How can a small helical protein cover exposed hydrophobic side chains while also satisfying the charged and polar groups around them? That is the problem at this site on a bacterial Protein NO VEIN C-terminal domain-containing protein, where helices mix greasy and basic residues and a nearby loop is strongly acidic.

Target sequence: MPLPEALRGDSWTKYTARTVLPLIIWCAKNGKTITYGQLDREIVNRGWGHHVMAVQYGHPAGTIGDALIETEEEWEDSIPPLNALIVNQTTQVPGDGVNWYLERYAEPEGHVDDMSLDEKRAIVEEVHADIFSYEYWDDLLEEYGLEPLDDGIEEDDQDDDEISKPTRGGWSDEAESEEHKRLKEFIANNPEAVGLEKGSKKGIVEYLFPSSDKADVVFKNGSKYLGVEVKSLISNDDDINRGIFQCVKYQSLLRAEQKALMLPPNARAVLVVERKLPSGLQNLSDILGIKVIIHQVNK

The starting design, a 74-residue minibinder: MFDKEDVIEIMVGSIFNDPDFLEKVFEIAGTPEKEREEIYRLESELIKLLKDNGITDPIDIAKTIKEFVEKALS

Co-folded model of the target and the binder:
């Protein structure tokens, strides 16, 4: 059986997912959880990679979950979501990115995103029990061509790195609203709304970067590139917060494209909203140098 | 070569977006390996600085990144 598609590739996420699988399976076989920061410390201490903030390990955790789903289909048998053994040090439950895998496996009443911490903990404890009793972890490692960990993991009392992150919306938020679609298309057809001169080329909707990331709108007028993230009136503060960081991403990726094309790396990204931002979000955008444009919807 | 403002920006992206962010930027731009190694080294130092000083608030992190890069590239 070849390595699942989820685990193939050279990115940090894919490499790390393959690298930590034997660590997490050792934990499963020994009735233990592991924190996101402990994964980092194990990788660094073993010389397998450089230090990365604990929160970043949510990406390989999700990749492991996806790989197990591919293997379930091949084996025609349920595999408990091993990624749930990676827990936040403070709460001792997985991050919100694992909620979908818990829902898929445990099939609780309602969405895990809507549960209290105590309710989520109860689900997680049941899933952990299944992970600890699962007999075929070594078969999984063999299927993936990975070697089992033979030296074990010692107890670790170090504090994990902590960075405040906005609460991510539920996995169902991936559906695009009509309000978002209309605003995006309006902005693309109306360059003046984002401060471009009359006669500027219309924007490219859902612009695809070489990295496979997408921006809502990108304007290219000669050597001048402008990225746009839109947040309609129905967007909550957490969505807008993520949008500010998305603008930083788009600006960087556009400037990287300009560098590759030997153009001046002058790209900017702007956030278009349909309401005044709370002062905290406005302060964040100002510090990051992200322009916020309020689009009035009175028409 | 990334200038100071570019380094600030990609450090912000690396901390707040995803860990593949630096690799995405480097691959698109065609960044030479020596420059990639220097940026990864700076990121490791930044993360240690944030941890050692207990800096977790996004605004404080952004300010710290700016100050760190200003000093490191002066």

Every structure and binding effect here is computed, and none is measured. Each candidate is compared with the working design, the best one so far.

## Candidate 1: N17A

Q: Binder N17, in helix 1, hydrogen-bonds to the backbone of target F245 and rests against F245 and K249. What does N17A do?

A: It ranks far lower and is dropped. Alanine still meets F245, but loses the hydrogen bond and the K249 contact, which probably help anchor the helix.

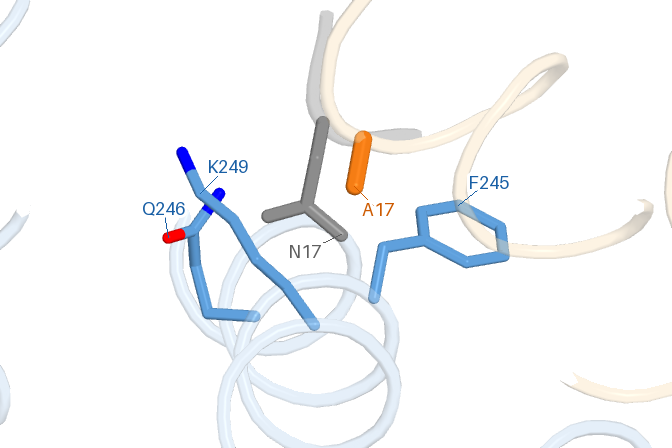
N17A beside target F245, Q246 and K249, with the old side chain gray, the new one orange and target residues blue. Throughout, dashed lines are the polar contacts of just the one model drawn; only those that persist from model to model count as bonds in the text.

## Candidate 2: I15E and I55P

Q: Binder I15, in helix 1, grazes target M53, Q56 and I163, while loop residue I55 has no lasting partner. How do I15E and I55P fare?

A: The pair is predicted to be neutral and is not kept. E15 only brushes target H50 and P55 stays uninvolved, so little seems at stake.

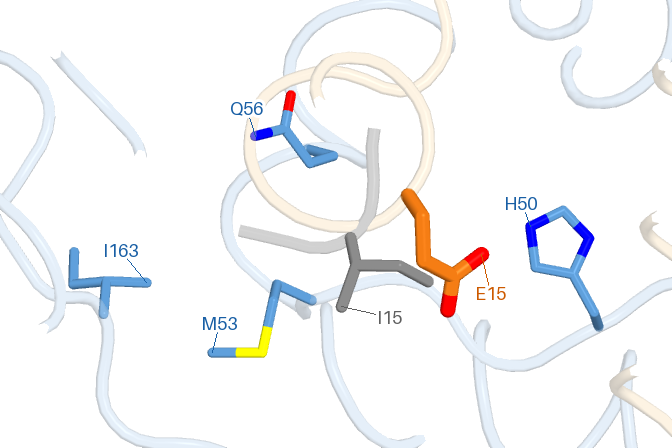
I15E with target H50, M53, Q56 and I163.

## Candidate 3: K51E

Q: Binder K51, in helix 3, lies near the target's positive R41, touches D161 and hydrogen-bonds to the backbone of D159. What if K51E reverses its charge?

A: The swap is expected to help and joins the working design. E51 hydrogen-bonds to target H51. That bond and relief from R41 repulsion may outweigh having an acid beside D161.

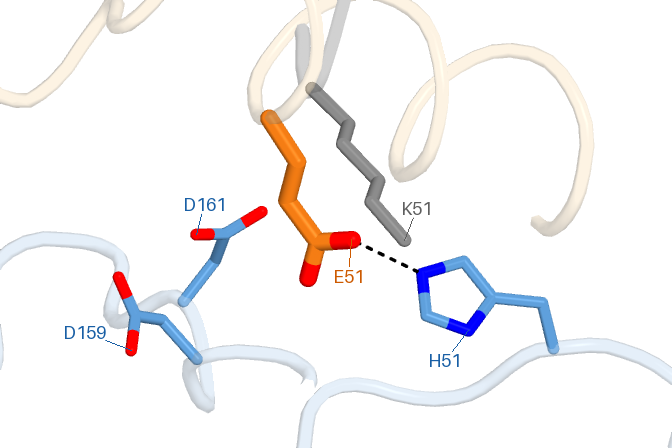
K51E with target H51, D159 and D161.

## Candidate 4: I59L

Q: Binder I59, in helix 4, sits against target N283, L284 and I287. Does I59L matter?

A: The ranking hardly moves, and I59 stays. Leucine loses I287 but keeps N283 and L284, suggesting some freedom in hydrophobic shape.

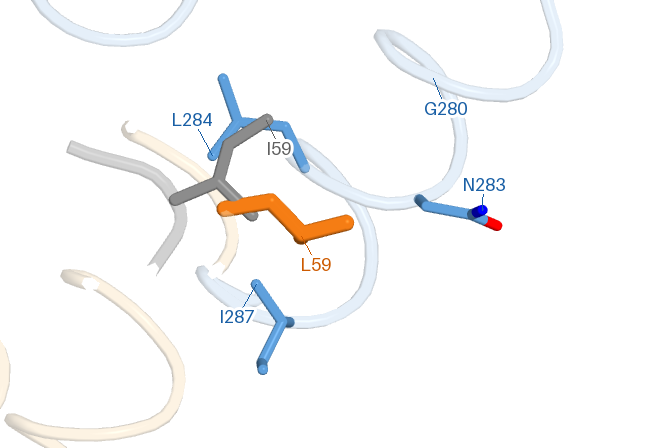
I59L with target G280, N283, L284 and I287.

## Candidate 5: D18Q and I28E

Q: Binder loop residue D18 forms a salt bridge with target K249, near the acidic D213. In helix 2, binder I28 covers target P210, A256 and E257. What follows from D18Q with I28E?

A: They are predicted to be strongly deleterious and are discarded. The binder cannot be placed reliably, so its new contacts are unknown. Losing the salt bridge or forcing an acid beside target E257 could each be responsible.

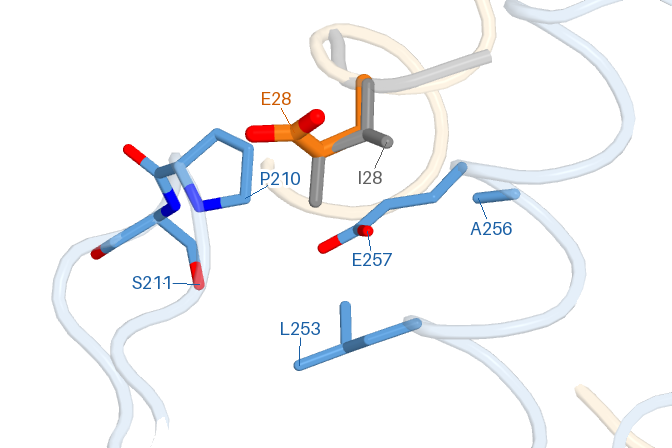
I28E laid onto the earlier design's pose, with target P210, S211, L253, A256 and E257.

## Candidate 6: S44G

Q: Binder S44, in helix 3, just reaches target H51. What comes of S44G?

A: No real change is expected, so serine remains. Glycine makes no lasting contact, and the original touch probably contributes little.

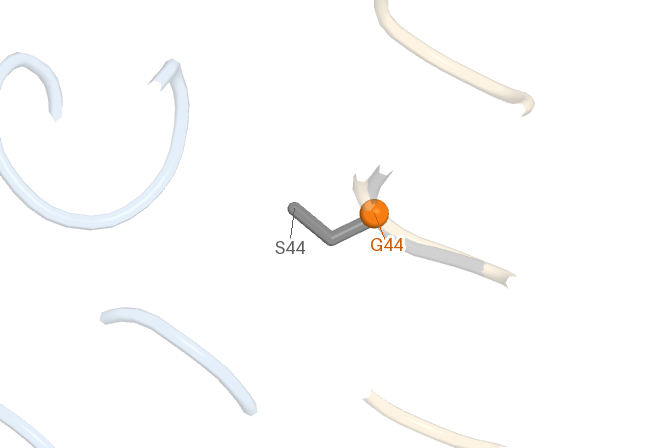
S44G with the old binder laid onto the new pose and no target residue close enough to draw.

## Candidate 7: I15L and N17Q

Q: In the working design, I15 rests on target M53, and N17 bonds to the target backbone at F245. How do I15L and N17Q compare?

A: The candidate ranks lower and is set aside. L15 keeps M53, whereas Q17 touches F245 without the hydrogen bond or the K249 contact. Glutamine's extra carbon may misplace the amide, though the swaps are not tested separately.

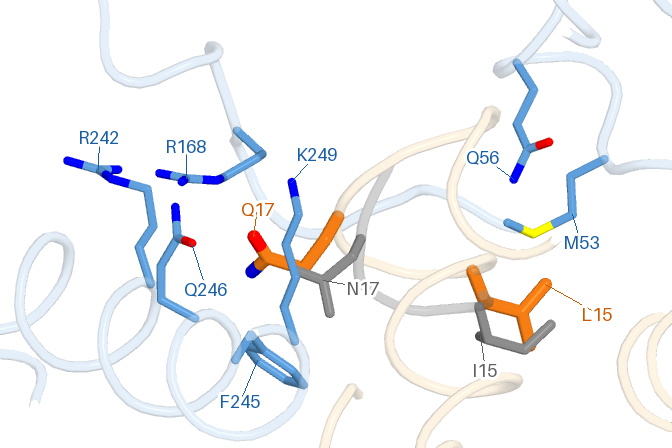
N17Q and I15L with target residues including M53, Q56, F245 and K249.

## Candidate 8: F16L

Q: Binder F16, in helix 1, lies against target P166 and F245. What is the effect of F16L?

A: It is expected to hurt badly, and F16 stays. Leucine keeps F245 but loses P166, and binder V12 loses target V248. A broad aromatic ring probably fills this space better.

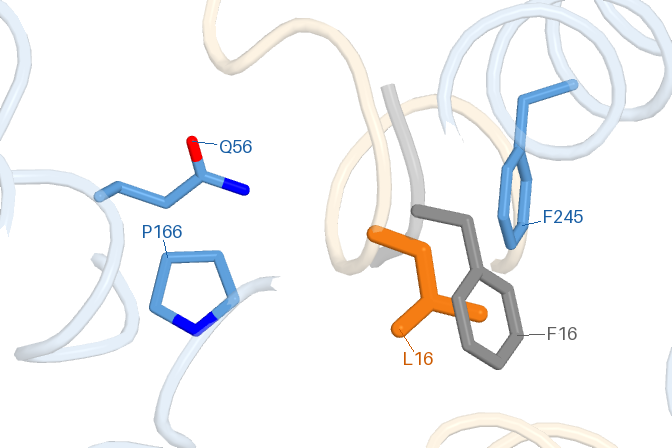
F16L with target Q56, P166 and F245.

## Candidate 9: V25F

Q: Binder V25, in helix 2, skims target S252, L253 and A256. What does the bulkier V25F do?

A: It is predicted to be neutral and is not adopted. The ring settles against S252 and A256, so closer contact need not improve a design.

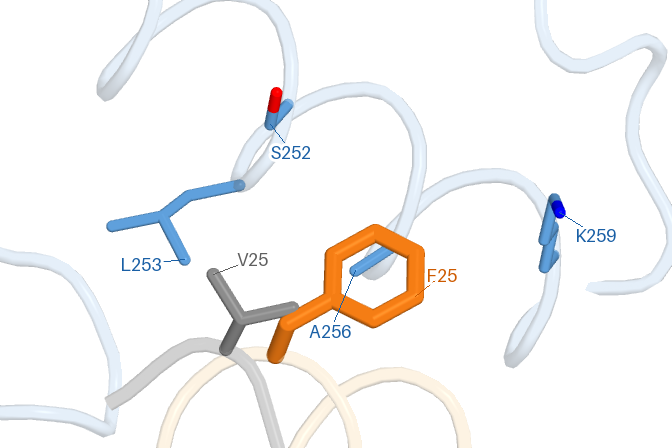
V25F with target S252, L253, A256 and K259.

## Candidate 10: E23K

Q: Binder E23, in helix 2, has no consistent target partner. How does E23K rank?

A: About level, so the working design stands. Lysine only grazes target D10, apparently too loosely for the opposite charges to matter.

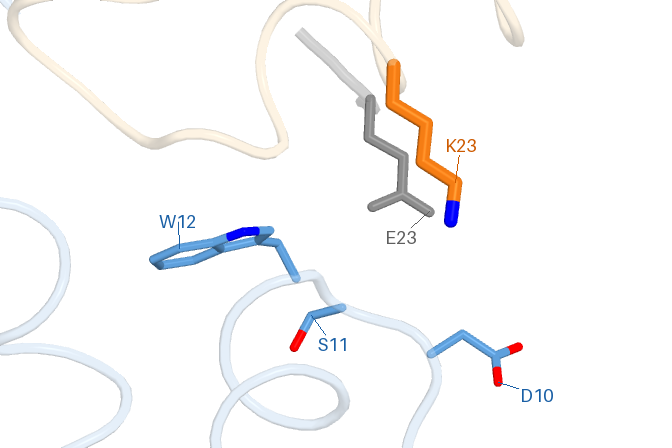
E23K with target D10, S11 and W12.

## Candidate 11: E23R

Q: What about E23R at the same unengaged binder position?

A: This too is predicted to be neutral, and E23 remains. Arginine finds no stable partner, suggesting that charge matters little here.

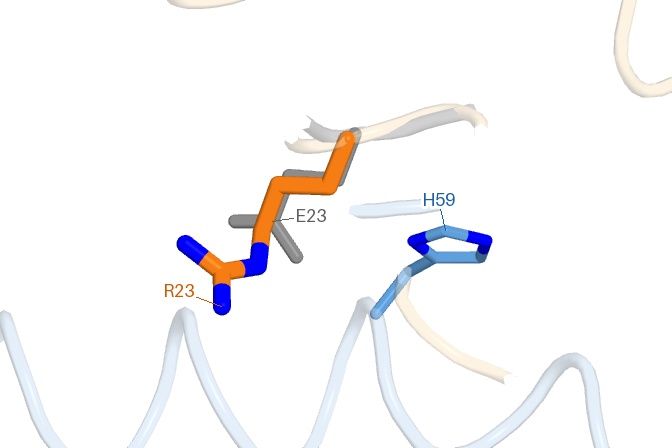
E23R with target H59, the old binder laid onto the new pose.

## Candidate 12: K48E

Q: Binder K48, in helix 3, makes no persistent contact with the target. What happens with K48E?

A: It ranks far lower and is rejected. E48 has no persistent partner either, so the contacts do not explain the result.

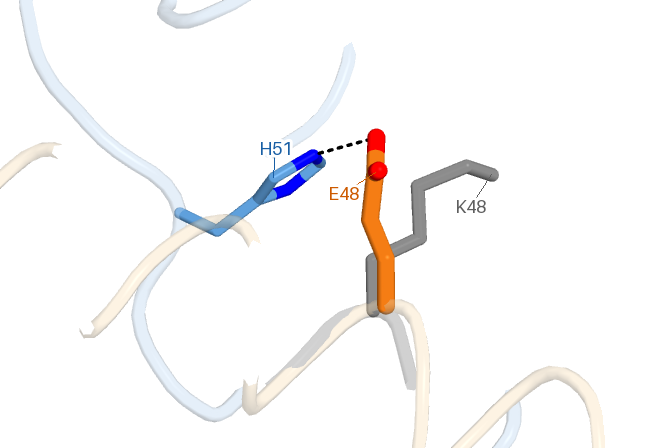
K48E with target H51.

## Candidate 13: S14A and F16M

Q: In binder helix 1, S14 brushes target Q56, and F16 meets target P166 and F245. What do S14A and F16M do together?

A: They are expected to hurt, and neither is kept. A14 has no regular partner, while M16 retains F245 but loses P166. The parallel with F16L points to the missing ring, although S14A may contribute.

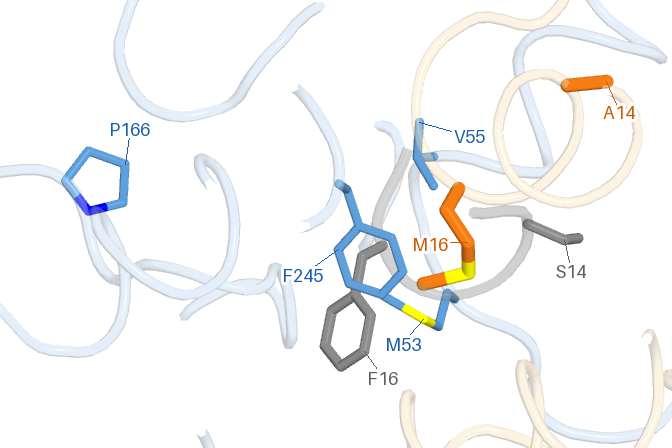
F16M and S14A with target M53, V55, P166 and F245.

## Candidate 14: I47E and P58Q

Q: Binder I47, in helix 3, leans on target H51 and M53. Binder P58, in helix 4, lightly touches target S164, F245 and L284. How do I47E and P58Q fare?

A: The pair is predicted to be strongly beneficial, and both enter the working design. E47 keeps M53 and takes over the hydrogen bond to target H51 from binder E51, despite lying near target D161. Q58 hydrogen-bonds to target N241 and rests on F245. Combining polar bonds with packing may explain the gain, but neither swap can be credited alone.

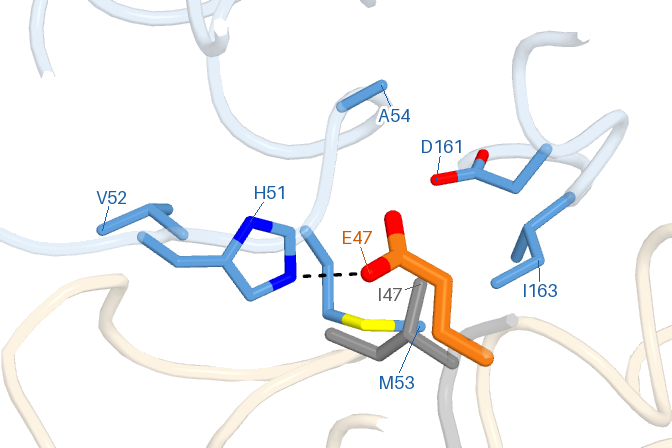
I47E with target H51, V52, M53, A54, D161 and I163.

## Candidate 15: N17L and P19E

Q: Binder N17 still bonds to the backbone of target F245, and binder loop residue P19 sits against target W12, V52 and Q56. What results from N17L with P19E?

A: The candidate ranks lower and is not retained. L17 touches F245 and K249 but cannot make the hydrogen bond. E19 keeps W12 and Q56, loses V52 and bonds to target H59. Every replacement of N17 loses that backbone bond, making it a plausible cause, though P19E may share responsibility.

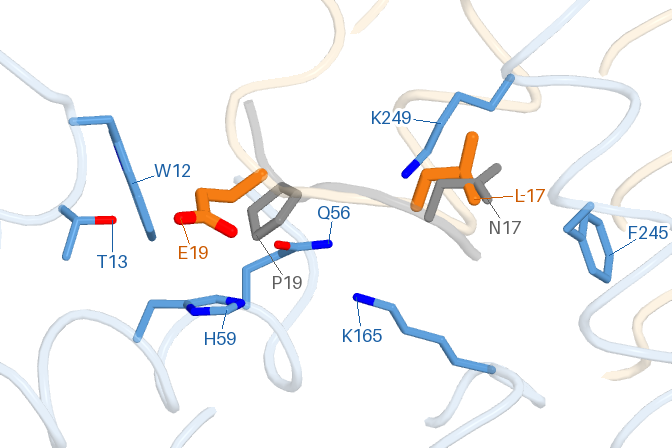
N17L and P19E with target residues including W12, Q56, H59, F245 and K249.

## What the predictions favor

The best design carries I47E, K51E and P58Q, and ranks far higher than the start.

Its sequence: MFDKEDVIEIMVGSIFNDPDFLEKVFEIAGTPEKEREEIYRLESELEKLLEDNGITDQIDIAKTIKEFVEKALS

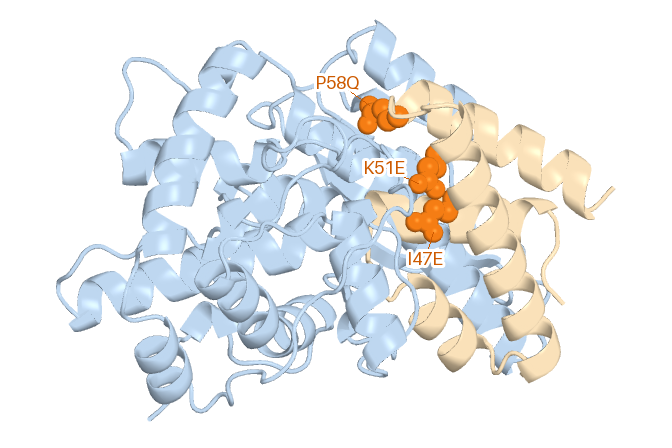
The final complex, with the target pale blue, the binder pale orange and side chains that differ from the start as orange spheres.

The predictions favor a binder that meets target F245 with an aromatic ring at position 16 and a backbone-bonding asparagine at 17. They also favor glutamate at 51, and the pairing of glutamate at 47 with glutamine at 58, which bond to target H51 and N241 respectively.

Around these, binder D6 and E9 pair with target R255, and binder V12 covers target V248 and L288, though no swap tests them. Binder position 59 accepts either isoleucine or leucine, while positive charge at 23 and extra bulk at 25 bring no predicted gain.

The predictions argue against replacing binder F16 or N17, against neutralizing D18 while making the hydrophobic I28 acidic, and against reversing the charge of K48, even though it has no lasting partner on the target.